# Design review: a nanobody against a CopG family transcriptional regulator

The target was a CopG family transcriptional regulator from Chloroflexota.

Target sequence: MIHRNDITAKIYERLSGQINDATLAAWAFDHFYAIEQAEEEVEANAQELVADALDELMFADEKPFALDDADLRRLIARLQQP

Starting nanobody, numbered sequentially along its chain: QVQLQESGGGLVQAGGSLRLTCALSERTSNIYPLGWFRQPPGKEREFVASLRVRGGSTHYTDSVKGRFTISRDNAENTLYLQMNSLKTEDTAVYYCAAYAREPGLPPASLSYWGQGTQVTVSS

This is the structural model for those sequences.
């Protein structure tokens, strides 16, 4: 099961330099793929929010989908809203 | 095993419109971001437009903004490029593409390409 906090934690790893853009993108793709194959469940009442976040991240290491640090911080803020 | 096939190209006068279609295999539009690229005569392939899997987020190169619209129909597994107000500079072979990764493998990005469709804009 994937939660919003799993995504925000992974983004913080990227922002702190623990992982690079390509690693974040690949991680997001693997979860997006698992959810689309009905192989992984999502946090209750967060299905669209999680899927949308993963879609934004899963190719964010590549133009035209690249995200900068400000984009990543905006995504964290979206995931943390009640 | 992702296959893409473009159609809808042809000869059109400047100011005219054309709609390109890309038939996708295996529900590609549900998993991969999609895009249109073009190769003008004697030039390298260049980005035209892209579409994320969810949320309707689109990106366009500056020269086509306001004139071209990328869209998809998930039920028909089809990507579209609506091209309006065509200019002679839009003459190119147009390609549809999918941005792809292999699940569980090291970070890598793969692209799948169609064979292309010729668009010729006459003055």
């Amino acid at each position: 099961m994937i939660h919003r906090n799993d995504i925000t934690a992974k983004i913080y790893e990227r922002l702190s330099g623990q992982i690079n853009d390509a690693t974040l993108a690949a991680w997001a793709f693997d979860h997006f793929y698992a959810i689309e194959q009905a192989e992984e469940e999502v946090e209750a009442n967060a299905q669209e929010l999680v899927a949308d976040a993963l879609d934004e991240l899963m190719f964010a290491d590549e133009k035209p989908f690249a995200l900068d640090d400000a984009d990543l911080r905006r995504l964290i803020a979206r995931l943390q809203q009640p | 095993q992702v296959q893409l096939q473009e159609s809808g190209g042809g000869l059109v006068q400047a100011g005219g419109s054309l709609r390109l279609t890309c038939a996708l295999s295996e529900r590609t539009s549900n998993i991969y971001p999609l895009g249109w690229f073009r190769q003008p005569p004697g030039k390298e392939r260049e980005f035209v437009a892209s579409l994320r899997v969810r949320g309707g987020s689109t990106h366009y190169t500056d020269s086509v903004k306001g004139r071209f619209t990328i869209s998809r129909d998930n039920a028909e597994n089809t990507l579209y490029l609506q091209m309006n107000s065509l200019k002679t500079e839009d003459t190119a072979v147009y390609y549809c593409a999918a941005y792809a990764r292999e699940p569980g493998l090291p970070p890598a990005s793969l692209s799948y390409w169609g064979q292309g469709t010729q668009v010729t804009v006459s003055s």

Nothing here was measured; every structure and every effect on binding is a prediction.

## Step 1: Y99F, R101K and E102Y

Together, the CDR3 mutations Y99F, R101K and E102Y were predicted to boost binding over the starting design. Without its hydroxyl, binder residue 99 still lay against target F59 and F65 but left P64. K101 kept the arginine's packing against target F29 and F59 and its hydrogen bond to the M58 backbone, gave up A25 and A26, and moved its salt bridge from D61 to E62. Binder residue 102 remained peripheral.

The pose also shifted. Binder Y32 added contacts with target F32, M58 and F59, while binder I31 left target Y33 and binder R52 left target E56. Better burial of Y32 may explain the gain, but no single mutation could be credited. All three were carried forward as the running best.

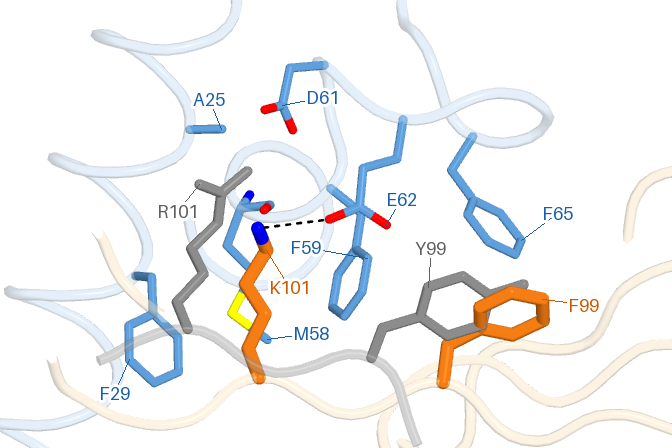
R101K and Y99F near target F29, M58, F59, D61, E62 and F65, with old side chains in gray, new ones in orange and target residues in blue. In every panel, a dashed line is a polar contact in that particular model; a bond that most other predictions lack is treated as absent in the text.

## Step 2: Y32H

Y32H, in CDR1, scored far below the running best and was dropped. Histidine still met target F32, M58 and F59 but no longer reached F29. A new salt bridge between binder R54 and target E36 did not compensate. This hydrophobic patch probably suited the longer tyrosine better than a smaller, more polar ring.

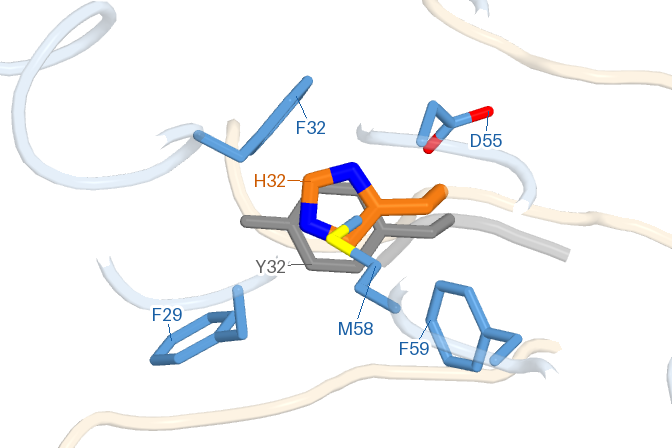
Y32H among target F29, F32, D55, M58 and F59.

## Step 3: Y32T, S50K and S109R

Combining Y32T, S50K and S109R was predicted to be very harmful, and the running best stood. The variant could not be placed reliably on the target, so its contacts were unknown. It lacked both the ring of binder Y32 and the serine at 109 that had hydrogen-bonded to target E62. Either loss, or crowding by the long new side chains, could have been responsible.

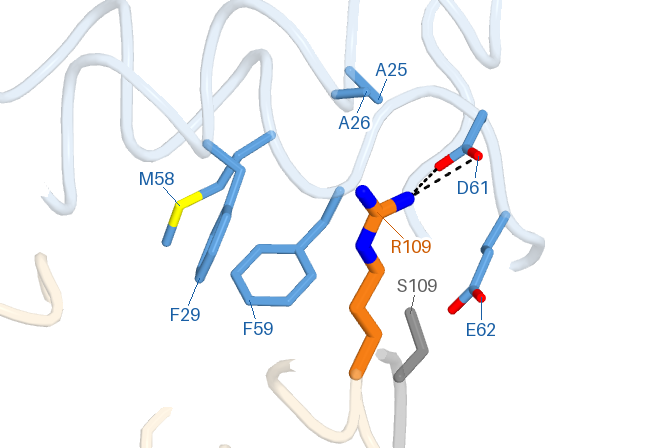
S109R with target A26, F29, F59, D61 and E62.

## Step 4: S50G

The CDR2 mutation S50G was predicted to diminish binding and was not kept. Serine had only grazed target F65, and glycine made no lasting contact, although binder R52 gained packing against target E56. These small changes did not readily explain the result. Glycine may have loosened the base of CDR2.

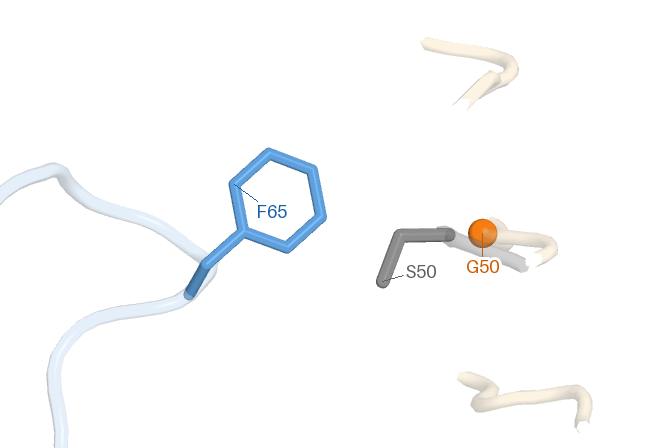
S50G beside target F65.

## Step 5: P107G

With P107G in CDR3, the design scored below the running best, so proline stayed. Its ring had rested on target A26 and F29, whereas glycine held no stable contact. The salt bridge from binder K101 to target E62 also disappeared, suggesting that proline both supplied a nonpolar surface and helped shape the loop.

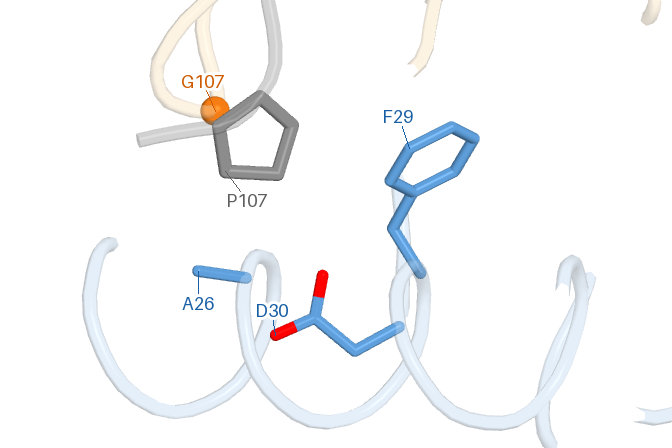
P107G near target A26, F29 and D30.

## Step 6: R52H, Y102W and P107L

R52H, Y102W and P107L were jointly predicted to diminish binding sharply, and none was retained. Binder R52 had formed a salt bridge with target D55 and a hydrogen bond to its backbone. Histidine hydrogen-bonded to D55 and touched target E56 and F59, but lacked the salt bridge. W102 lay against target F29 and Y33, while L107 left A26 and F29 for F59, E62 and F65.

The pose moved, giving binder S57 hydrogen bonds to target E56 and R78 but pulling binder Y32 off target F32, M58 and F59. The new contacts apparently counted for less than those they displaced.

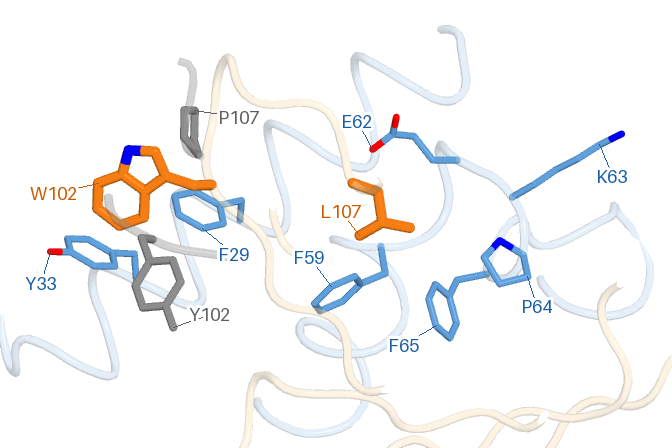
P107L and Y102W near target F29, Y33, F59, E62 and F65, with the old binder laid onto the new pose.

## Step 7: R54N, F99V and P107L

The variant carrying R54N, F99V and P107L scored far below the running best and was discarded. No dependable binding geometry emerged. Binder R54 had formed salt bridges with target E48 and D52, and binder F99 had leaned on target F59 and F65. A short, neutral asparagine and a small valine were probably poor substitutes, though their effects could not be separated from the loss of proline.

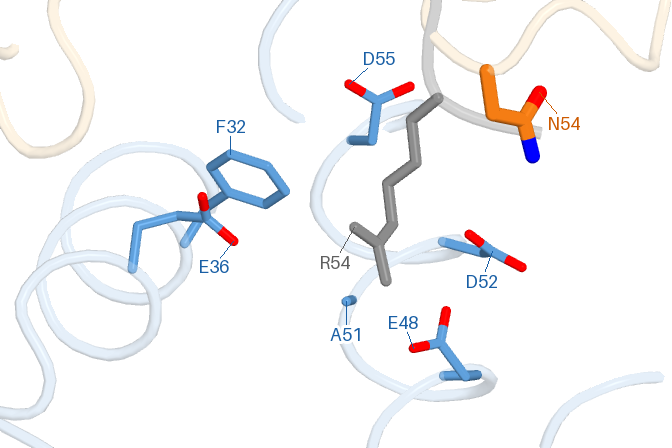
R54N near target F32, E48, A51, D52 and D55, with the variant laid onto the earlier design's pose.

## Step 8: P103V

On its own, P103V in CDR3 was predicted to be very harmful, and it was rejected. Valine touched target F29 and Y33 just as proline had. Elsewhere, binder Y32 lost target F32 and M58, while binder R54 added packing on target D52. Proline's value may therefore have lain in restraining the backbone so that neighboring loops sat well on the target.

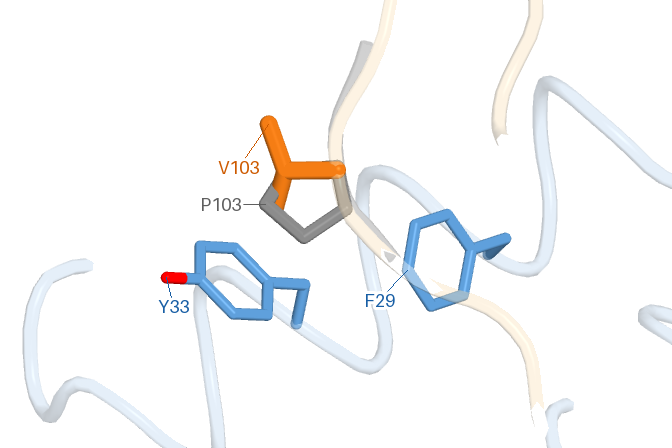
P103V against target F29 and Y33.

## Step 9: R54K

R54K, in CDR2, scored below the running best and went no further. Arginine had lain along target F32, A51 and D55 while pairing with E48 and D52. Lysine kept only F32 and paired with target E36 instead. Positive charge alone seemed insufficient, perhaps because arginine's broad guanidinium group can span neighboring carboxylates more easily than a lysine amine.

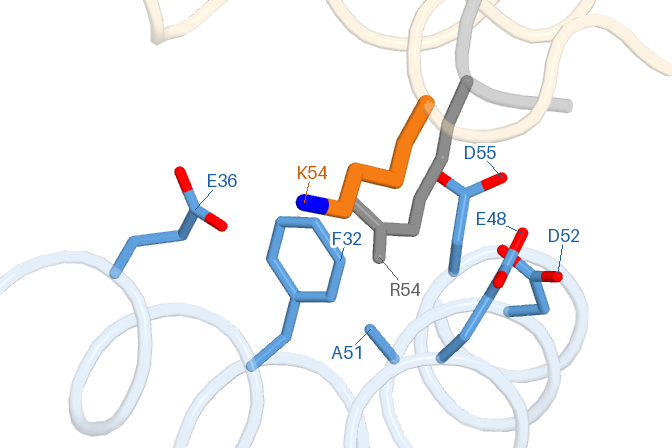
R54K among target F32, E36, E48, A51, D52 and D55.

## Step 10: Y32W, S50D and Y102H

Introducing Y32W, S50D and Y102H was predicted to diminish binding greatly, leaving the running best unchanged. W32 kept target F32 and M58 and added D55, but lost F29 and F59. D50 pressed against target F65, and H102 stayed marginal. Binder R54 also lost its packing on target D55, as did binder P107 on target A26. An ill-fitting indole and a carboxylate against a nonpolar ring were both plausible causes.

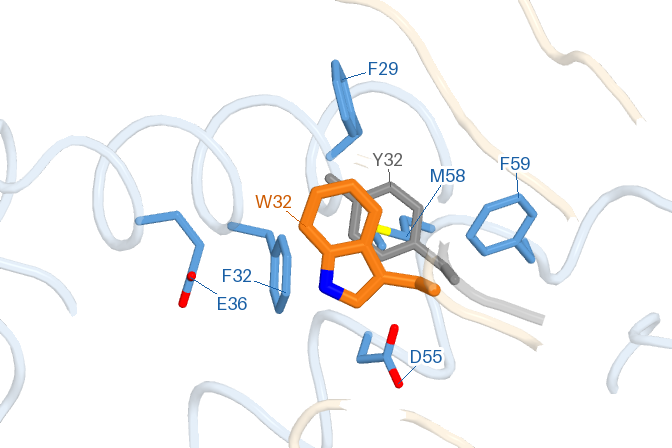
Y32W with target F29, F32, D55, M58 and F59.

## Step 11: K101W

K101W scored far below the running best, and lysine was retained. The tryptophan variant had no trustworthy placement on the target. Lysine had laid its hydrocarbon stem against target F29 and F59, hydrogen-bonded to the M58 backbone and paired with E62. A bulky, uncharged ring presumably could not fill that mixed role.

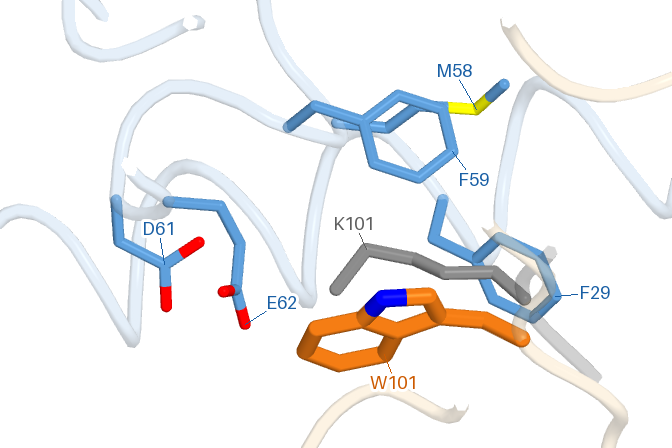
K101W with target F29, M58, F59, D61 and E62.

## Step 12: Y32D, R54L and G104D

As a set, Y32D, R54L and G104D were predicted to be very harmful and were abandoned. The modelled complex was too uncertain for contacts to be read. Binder G104 had made no consistent contact, but the other mutations removed Y32's aromatic packing and R54's salt bridges. Adding negative charge opposite an acidic surface may have compounded those losses.

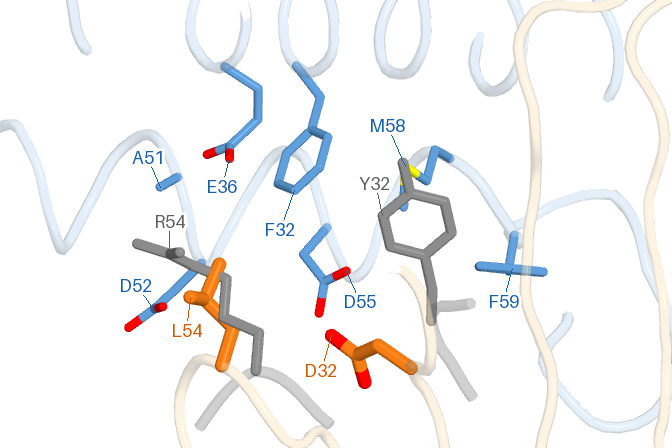
R54L and Y32D with target F32, D52, D55, M58 and F59.

## Step 13: R52F

R52F, in CDR2, was predicted to diminish binding and was set aside. Phenylalanine nestled against target D55, E56, F59 and F65 but could form neither arginine's salt bridge with D55 nor its hydrogen bond to that backbone. Binder S57 gained a hydrogen bond to target E56, while binder R54 lost its salt bridge with target D52. The extra packing apparently did not repay the lost charge pairing.

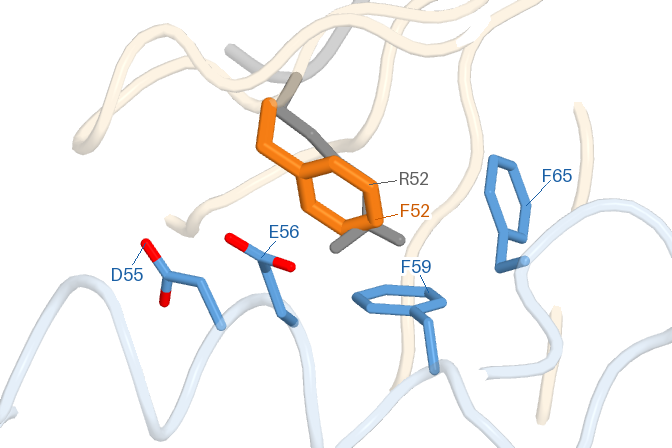
R52F among target D55, E56, F59 and F65.

## Step 14: Y32E, R54Q and F99M

A design with Y32E, R54Q and F99M scored far below the running best and was not pursued. It settled into no convincing pose. Glutamate put a charge where binder Y32 had met hydrophobic residues, glutamine removed R54's charge, and methionine replaced the ring facing target F59 and F65. Any of these could have contributed.

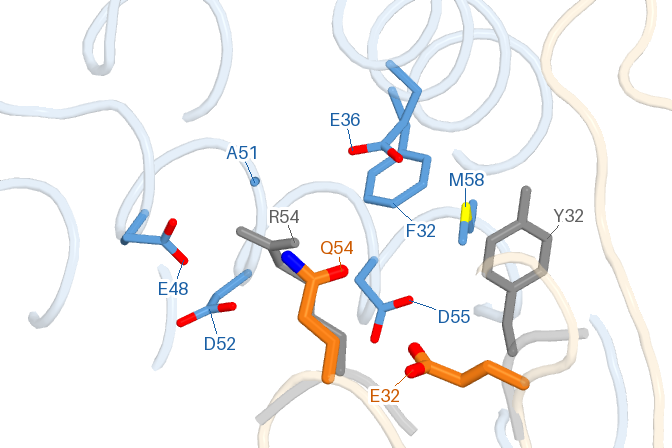
R54Q and Y32E near target F32, E48, D52, D55 and M58, with the variant laid onto the earlier design's pose.

## Step 15: P107S

P107S was predicted to be very harmful, so the running best kept its proline. Like glycine in step 5, serine failed to maintain contact with target A26 and F29, consistent with a preference for a rigid, nonpolar residue. The contacts did not explain why serine cost more than glycine.

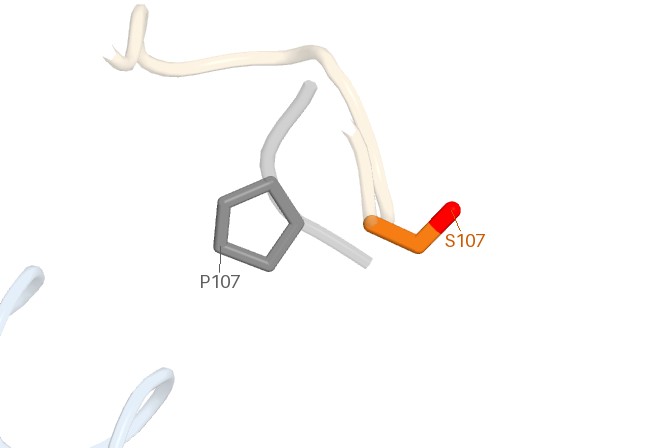
P107S with the old binder laid onto the new pose and no target residue close enough to be drawn.

## Step 16: S50R, G104D and P107T

S50R, G104D and P107T together scored far below the running best and were dropped. Where this variant sat on the target remained unclear. Replacing binder P107 had already been costly in isolation, making it a likely contributor. A large arginine near target F65 and an aspartate in place of a flexible CDR3 glycine may have added strain.

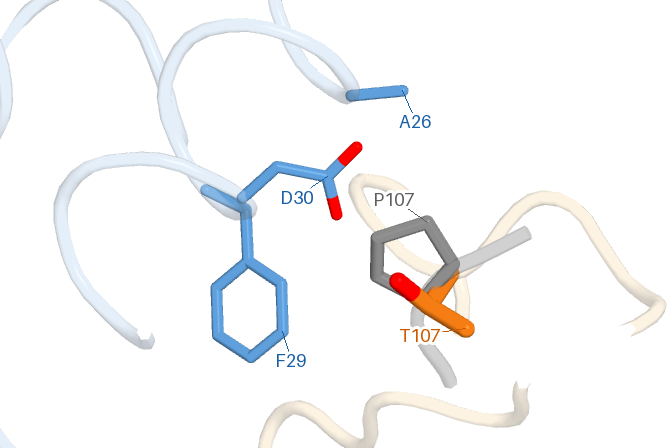
P107T with target A26, F29 and D30.

## Step 17: R54M

R54M was predicted to be harmful and was not adopted. Methionine preserved packing against target F32 and A51 and added E36, but lost D55 and the salt bridges with E48 and D52. Taken with step 9, this suggested that neither a long nonpolar chain nor a different cation could replace arginine's fit to those acids.

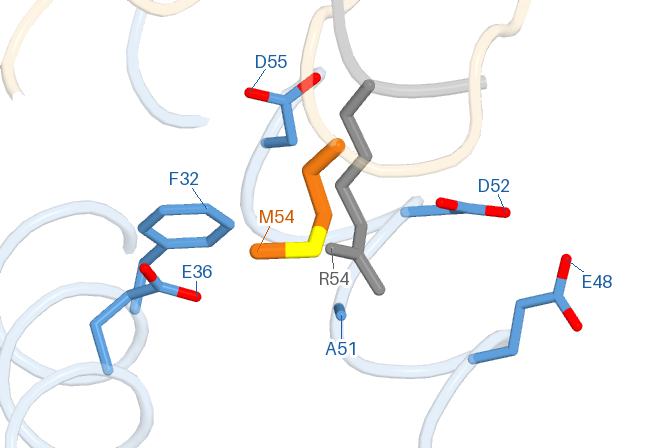
R54M among target F32, E36, E48, A51, D52 and D55.

## Step 18: R52G

R52G was predicted to diminish binding severely, and arginine stayed. Glycine merely brushed target D55, with the salt bridge and hydrogen bond gone. In the altered pose, binder V53 met target F32 and M58 and hydrogen-bonded through its backbone to D55, while binder Y32 lost target F32, M58 and F59. R52 thus seemed to help set the binder's orientation, a role that phenylalanine's bulk may have partly filled in step 13.

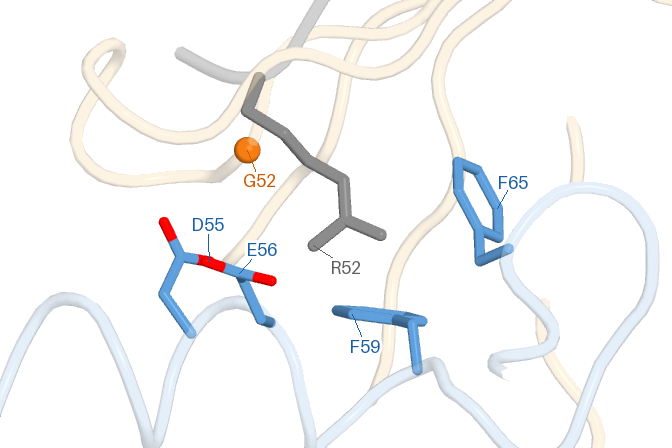
R52G near target D55, E56, F59 and F65.

## Step 19: P33I

The CDR1 mutation P33I scored far above the running best and was carried forward. Isoleucine contacted target F59 and F65, as proline had, and the only addition was packing between binder K101 and target M58. The contacts alone did not account for so large a gain. The bigger, branched side chain may have filled the space against the phenylalanines more snugly, or removing proline may have let the backbone relax.

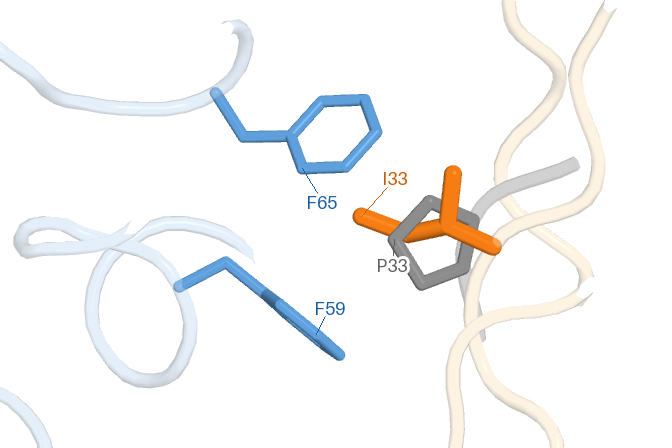
P33I against target F59 and F65.

## The resulting design

The best design overall came from step 19. It carried P33I, Y99F, R101K and E102Y, scored far above the starting nanobody, and had a confidently predicted interface.

Final sequence: QVQLQESGGGLVQAGGSLRLTCALSERTSNIYILGWFRQPPGKEREFVASLRVRGGSTHYTDSVKGRFTISRDNAENTLYLQMNSLKTEDTAVYYCAAFAKYPGLPPASLSYWGQGTQVTVSS

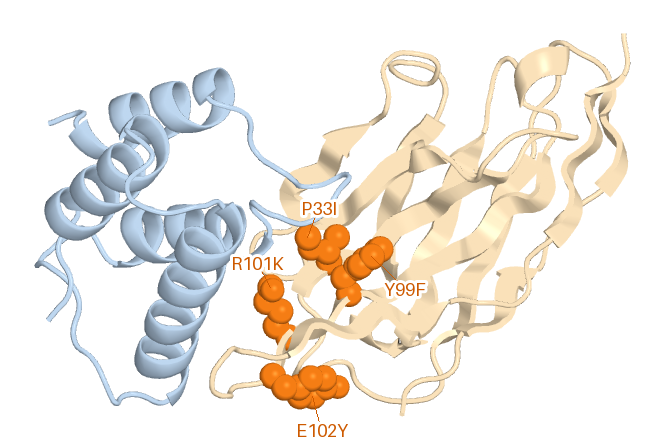
The whole final complex, with the target in pale blue, the binder in pale orange and the side chains changed by P33I, Y99F, R101K and E102Y as orange spheres.

## What this target wants from a binder

The predictions favored close hydrophobic cover of target F29, F32, M58, F59 and F65. Tyrosine at binder position 32 spanned much of this patch, and every variant that replaced it or reduced its contacts scored far lower. Isoleucine at binder 33, facing target F59 and F65, was the only mutation predicted to help in isolation. Binder F99 shared those partners, though it was never varied alone, and framework residues F37 and F47 covered target P64.

Around that patch, the predictions favored specific basic side chains against the target's acids: binder R52 for target D55, and binder R54 for target E48 and D52. At binder 101, a slender lysine combined nonpolar packing with a hydrogen bond to the target M58 backbone and a salt bridge to E62, which binder S109 also contacted. Prolines were preferred at binder 103 and 107, against target A26, F29 and Y33, and serine was preferred to glycine at binder 50.

The changes to avoid, on these predictions, were replacing either CDR2 arginine or the prolines at 103 and 107, and putting a bulky ring at 101. Charged residues at binder 32, 50 and 104 also fared poorly, although only in combinations. New contacts elsewhere did not make up for unseating binder Y32 or giving up the CDR2 salt bridges.